# A helical minibinder against an ESX-1 secretion-associated protein

The starting design is an 85-residue minibinder whose two helices lie along a largely helical ESX-1 secretion-associated protein from Cellulomonas. All structures here are computed, and every outcome is judged from those models, not from measurement.

Target: MSDENGGAPAHLLVDTDELRRAGNATLGDSDFIETASHHVHMAGSSSYGSGALSTAARQFSDRFSYALRQLAEDTDEAGRSLRGTAQAYEYMDTTVADQFDEMGHTG

Starting design: DDDDYKKLGKYIVEFLEPLIKIKKMLKKLSKVFGDDDELLKRIKKKLNEAEDAVDDFYKVLKKIKDDVDDDDDDDDDDDDDDDDD

Computed backbone of the complex, before any changes:
């Protein structure tokens, strides 16, 4: 039987509170990066005195704000993965405990 | 315009802050997911693309500044050096 658990981090072990806190912190980082993306976009939309400066600023802001938005999306995915892993372990612990109680009368 | 250069220089410094935060986050996530995780590889690749954008912008700004400085300083002085020696 295969061990198909692609989301479980091998080095963190089953401290679900720590996983959840890491997930929440990672989601907060995603929000920070998304906010930074908007600030970069606004800065590139400003008028600068030279046409060359304005063109360079606009090209940069488009490129960099897009890269930051893509990073925010992946960071959000990482944060959600950590929270989902914590939820899965909590569900398994509860289910195993309930089944053990039910089986205690058979032995 | 010197004021525009100062404004853009400030933006470059401010834009490093999210990159530093992403690097710190990646170190923490590597301890959780492992260094070979595919999601972390995607994040690192996109971080490199963001860093390249900043580097390219800095190079463009420097080239624009150097072109302006060269135009101001050099055109007539080279012609006058012929008669010293």

The binder covers a nonpolar strip running from the target's Tyr48 and Leu53, past Phe60 and Phe64, to Leu82, with salt bridges along the edges. Each variant edits the working design, the best so far, which is initially the starting design.

## The aromatic centre and its borders

The binder's Asp4 touches target Tyr48 and Leu53 and hydrogen-bonds to the Gly49 backbone. Its Phe15 meets target Val40, Phe60 and Phe64, and its Ala50 meets Phe64. What follows from Asp4→Asn, Phe15→Tyr and Ala50→Ile?

Prediction: The variant is predicted to bind worse. Asn4 bonds to the target's Tyr48 backbone instead, Tyr15 loses Val40, and Ile50 adds Ala67. Extra bulk near Phe64 may fit poorly.

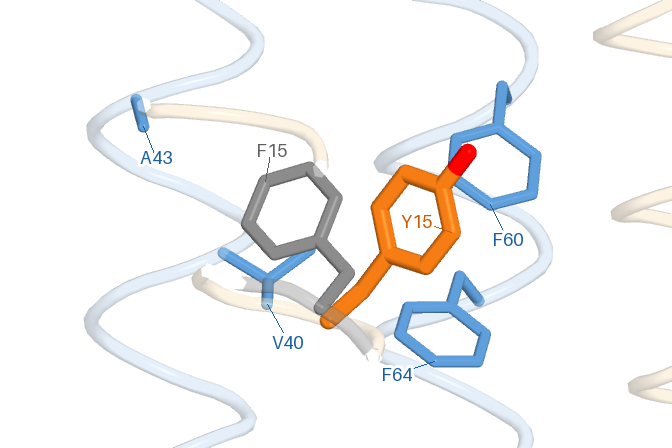
Phe15→Tyr beside target Val40, Ala43, Phe60 and Phe64, with the old side chain gray, the new one orange and target residues blue. Throughout, dashed lines are the polar contacts of just the one model drawn; only those that persist from model to model count as bonds in the text.

On binder helix 2, Ile43 touches target Asp74, while Phe57 rests against target Ala56, Ala57 and Phe60. What do Ile43→Val and Phe57→Leu do?

Prediction: Modelled binding is far worse. Val43 keeps its contact, but Leu57 reaches only Phe60, suggesting that the flat ring suits the shallow alanine surface better.

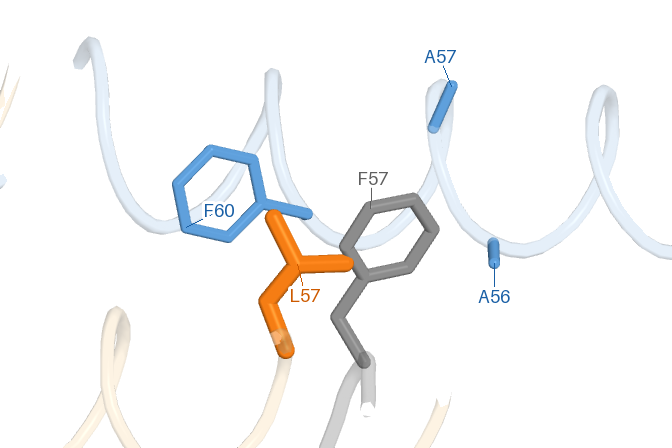
Phe57→Leu with target Ala56, Ala57 and Phe60.

The binder's Lys21 lies against target Phe32 and forms a salt bridge with Asp29. How does Lys21→Glu fare with Phe15→Tyr, in the patch around target Phe64?

Prediction: It is expected to bind worse. Tyr15 keeps the old contacts and adds target Ala43, while Glu21 sits near the likewise negative Asp29. Repulsion is plausible, though the new hydroxyl may also cost something.

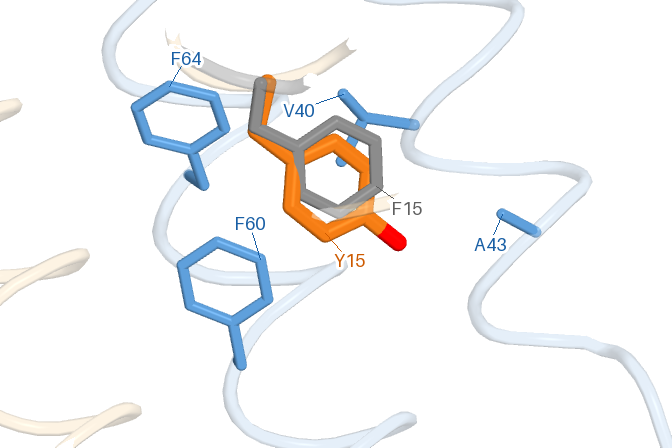
Phe15→Tyr with target Val40, Ala43, Phe60 and Phe64.

The binder's Ile64 covers target Ala52 and Leu53. What if Ile64→Thr accompanies Lys21→Glu, opposite target Asp29?

Prediction: This pair is predicted to bind far worse. The salt bridge disappears, and the smaller, polar Thr64 finds no lasting partner, probably exposing a nonpolar patch.

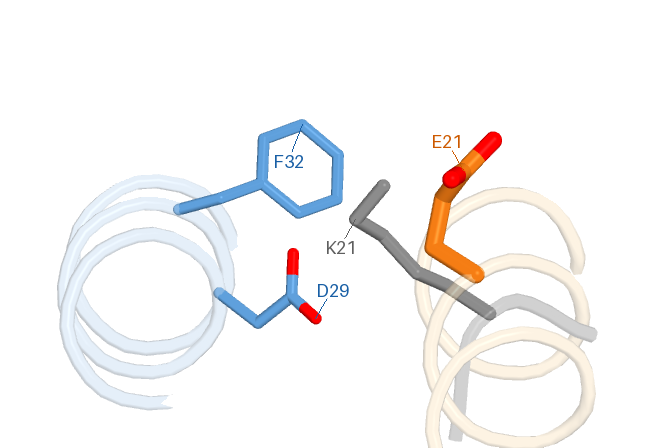
Lys21→Glu with target Asp29 and Phe32.

## The Tyr48 loop and the Phe32 edge

The binder's Leu8 nestles against target Tyr48 and Leu53, and its Asp52 grazes target Arg63. What comes of Leu8→Gly and Asp52→Pro?

Prediction: Far worse binding is expected. Gly8 loses hold of the target, the binder's Asp4 loses its hydrogen bond, and Pro52 still only grazes Arg63. Both new residues also tend to destabilize helices.

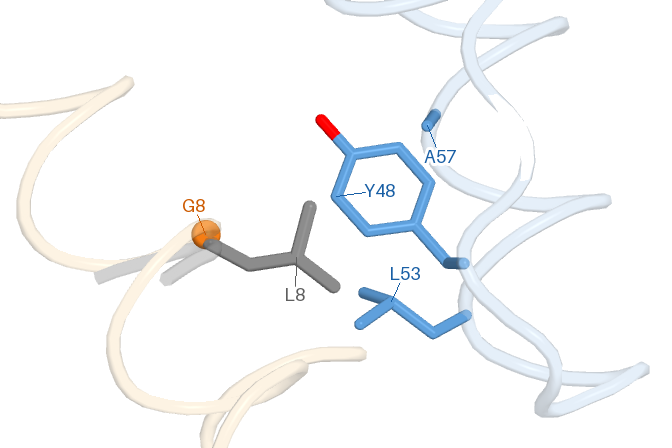
Leu8→Gly with target Tyr48, Leu53 and Ala57.

On binder helix 1, Tyr11 touches target Ala43, Glu17 touches Phe32, and Lys21 pairs with Asp29. What about Tyr11→Leu, Glu17→Ile and Lys21→Tyr?

Prediction: Modelled binding is essentially unchanged. Leu11 skims target Ala43 and Tyr48, and Ile17 loses contact. Tyr21 meets Phe32 and hydrogen-bonds to Asp29, perhaps standing in for the salt bridge.

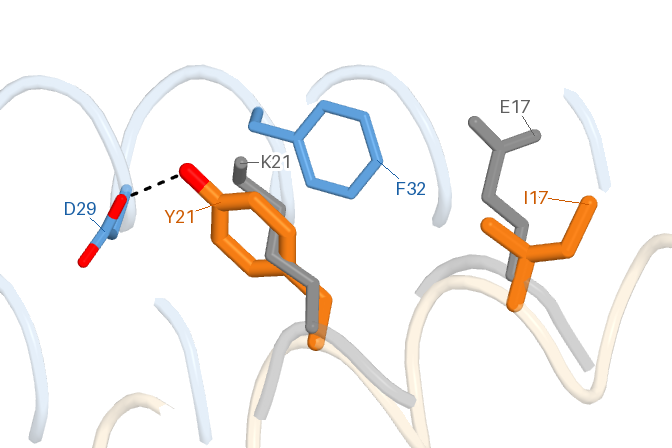
Lys21→Tyr and Glu17→Ile with target Asp29 and Phe32.

The binder's Leu19 touches target Phe64, while its Glu17 and Lys21 flank target Phe32. How do Glu17→Asp, Leu19→Ala and Lys21→Glu fare?

Prediction: Together they are predicted to bind far worse. Asp17 and Ala19 fall short of the target, and Glu21 faces the negative Asp29. The binder's Phe15 also loses target Val40 and Phe60, suggesting that helix 1 shifts.

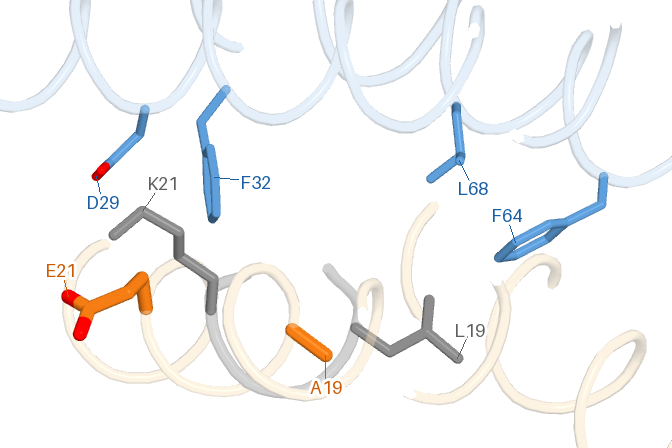
Lys21→Glu and Leu19→Ala with target Asp29, Phe32, Phe64 and Leu68.

## Along the binder's second helix

The binder's Asp56 and Lys21 form salt bridges with target Arg63 and Asp29, and its Ile64 covers Ala52 and Leu53. What happens with Lys21→Glu, Asp56→Asn and Ile64→Arg?

Prediction: Computed binding is far worse. Both bridges vanish, and Arg64 merely brushes target Ala52. Lost charge pairing and lost nonpolar cover probably add up.

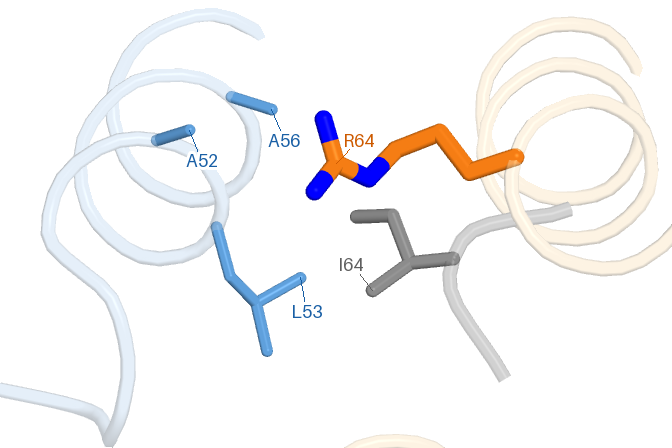
Ile64→Arg with target Ala52, Leu53 and Ala56.

The binder's Arg42 pairs with target Asp74 and Glu77, and its Ala50 touches Phe64. What do Arg42→Asn and Ala50→Gly change?

Prediction: The variant is predicted to bind about as well. Asn42 only grazes Asp74, and Gly50 skims target Phe64 and Ala67. Those salt bridges may be worth little, as is common where water competes.

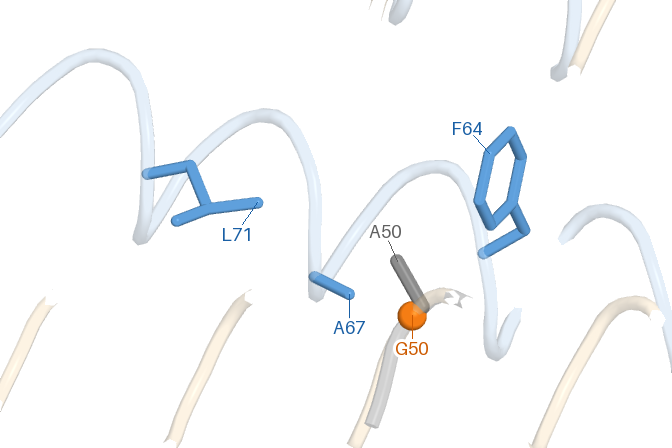
Ala50→Gly with target Phe64, Ala67 and Leu71.

The binder's Lys46 lies along target Gln70 and Leu71 and pairs with Asp74. Its Leu8 meets Tyr48 and Leu53, and its Ala50 meets Phe64. What of Leu8→Asp, Lys46→Ile and Ala50→Ser?

Prediction: Far worse binding is predicted, and the binder cannot be placed reliably, so new contacts are unknown. A charge against the nonpolar Leu53 and the removal of a salt bridge are both possible causes.

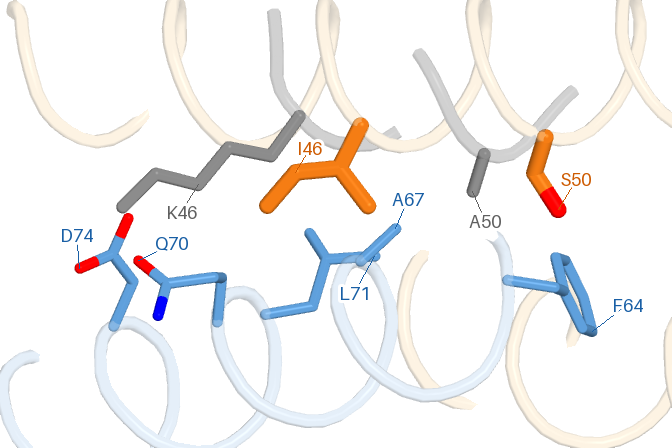
Lys46→Ile and Ala50→Ser, laid onto the working design's pose, with target Phe64, Ala67, Gln70, Leu71 and Asp74.

The binder's Lys7 brushes target Tyr48, its Leu39 touches Asp74, Glu77 and Ala78, and its Phe57 covers Ala56, Ala57 and Phe60. How do Lys7→Arg, Leu39→Thr and Phe57→Trp perform?

Prediction: They are expected to bind far worse. Arg7 has no steady partner, Thr39 keeps only Ala78, and Trp57 keeps only Phe60. A larger ring apparently covers the alanines no better than leucine does.

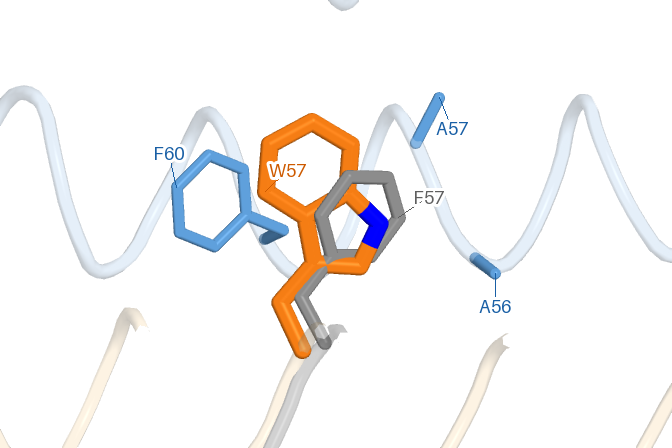
Phe57→Trp with target Ala56, Ala57 and Phe60.

The binder's Glu49 grazes target Arg63, near where its Phe57 meets Phe60. What results from Glu49→Tyr and Phe57→Arg?

Prediction: The pair is predicted to bind far worse, with no trustworthy placement on the target. Arg57 would bring positive charge to a nonpolar patch near Arg63, a likely mismatch, though Tyr49 may contribute.

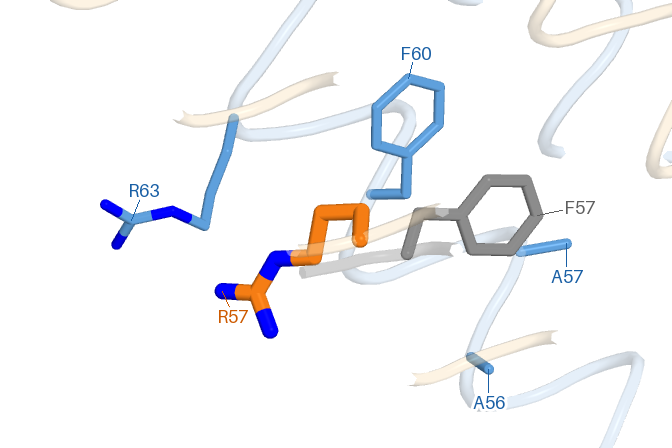
Phe57→Arg with target Ala56, Ala57, Phe60 and Arg63.

## Along the binder's first helix

The binder's Lys7 brushes target Tyr48, its Lys21 pairs with Asp29, and its Val32 touches Leu82. What about Lys7→Leu, Lys21→His and Val32→Ile?

Prediction: Expected binding stays about level. Leu7 and Ile32 keep the same partners. His21, like tyrosine, touches target Phe32 and hydrogen-bonds to Asp29, which may compensate for the bridge.

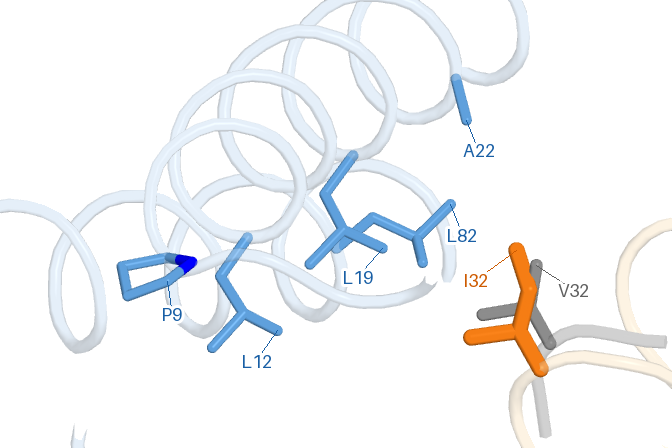
Val32→Ile with target Pro9, Leu12, Leu19, Ala22 and Leu82.

The binder's Met25 touches target Thr75, a helical turn from where its Lys21 meets Asp29 and Phe32. What do Lys21→Arg and Met25→Ile bring?

Prediction: This variant is predicted to bind better and becomes the working design. Arg21 keeps the bridge and the Phe32 contact, Ile25 turns to target Thr26 and Asp29, and the binder's Leu29 gains Ala78. Snugger packing may be responsible, but neither edit is tested alone.

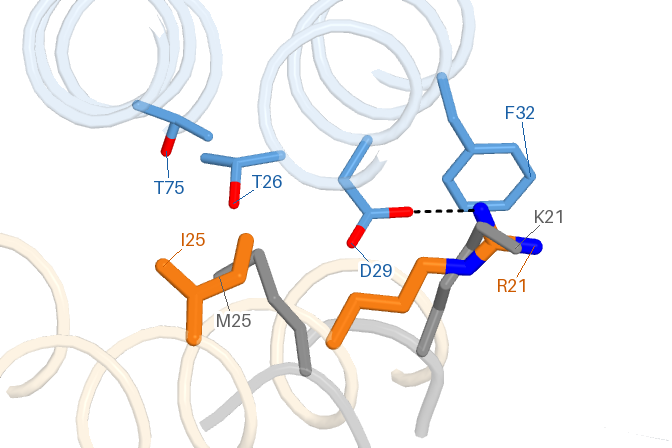
Lys21→Arg and Met25→Ile with target Thr26, Asp29, Phe32 and Thr75.

In this working design, Asp4 touches target Tyr48 and bonds to the Gly49 backbone, Tyr11 touches Ala43, and Phe15 meets His39, Val40, Ala43 and Phe64. How do Asp4→Tyr, Tyr11→Leu and Phe15→Gln fare?

Prediction: Modelled binding is better, and all three edits join the working design. Tyr4 lies against Tyr48 and Gly49, Leu11 reaches Val40, Ala43 and target Phe60, and Gln15 retains Val40 and Phe64. Leu11 makes only glancing contact in the earlier variant with Phe15, so the slimmer glutamine may give it room.

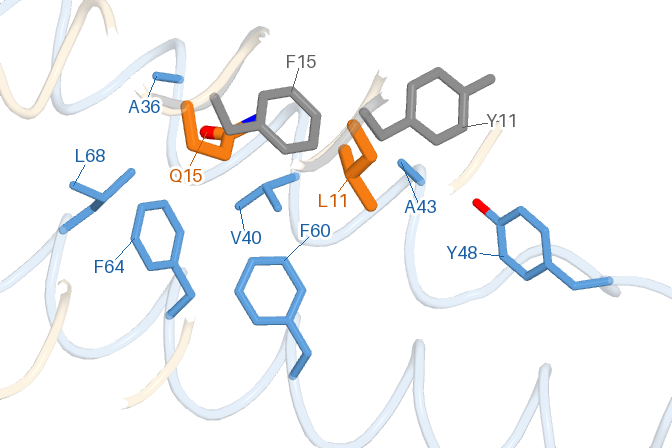
Phe15→Gln and Tyr11→Leu with target Ala36, Val40, Ala43, Tyr48, Phe60, Phe64 and Leu68.

## The charged flanks

The binder's Arg21 and Asp56 pair with target Asp29 and Arg63, and its Leu39 touches Asp74, Glu77 and Ala78. What follows from Arg21→Gln, Leu39→Asn and Asp56→Ala?

Prediction: The result is predicted to bind far worse, so the working design stands. Gln21 keeps only target Phe32, while Asn39 and Ala56 make glancing contacts. Lost salt bridges and thinner packing probably share the blame.

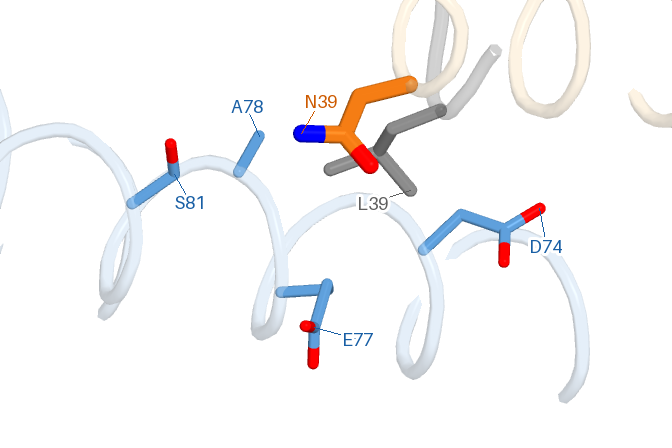
Leu39→Asn with target Asp74, Glu77, Ala78 and Ser81.

## What this target wants

The best design carries Asp4→Tyr, Tyr11→Leu, Phe15→Gln, Lys21→Arg and Met25→Ile. It has a confidently modelled interface and is predicted to bind far better than the start.

Final design: DDDYYKKLGKLIVEQLEPLIRIKKILKKLSKVFGDDDELLKRIKKKLNEAEDAVDDFYKVLKKIKDDVDDDDDDDDDDDDDDDDD

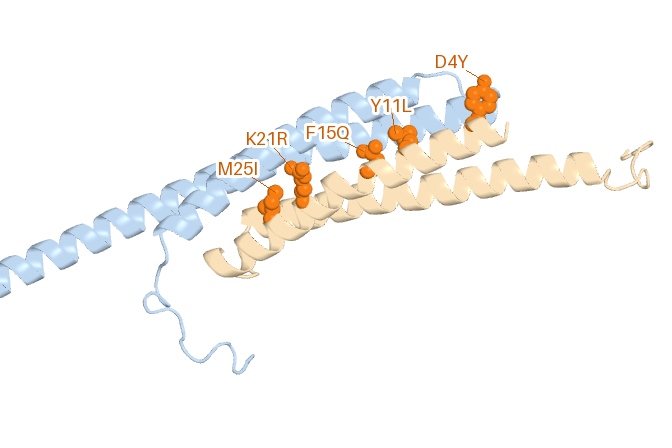
The final complex, with the target pale blue, the binder pale orange and side chains that differ from the start as orange spheres.

Because the edits come in groups, lessons about single positions are inferences. The predictions favor nonpolar cover from the binder's Leu8 and Ile64 around target Leu53, Phe57 over Ala56, Ala57 and Phe60, Leu19 against Phe64, and Leu39 at Ala78. They also favor the binder's Tyr4, Leu11 and Gln15 as a set, and Arg21 with Ile25.

Opposite target Asp29, binder position 21 appears to need a positive side chain or a ring that can hydrogen-bond. The binder's Lys46 and Asp56 retain their salt bridges in the favored designs, whereas Arg42 seems replaceable and position 50 seems content with a tiny residue.

The predictions argue against glutamate at binder position 21, tyrosine at 15, and leucine, tryptophan or arginine at 57. They likewise disfavor tiny or polar replacements at positions 8, 19, 39 and 64, and glycine and proline introduced together into the helices.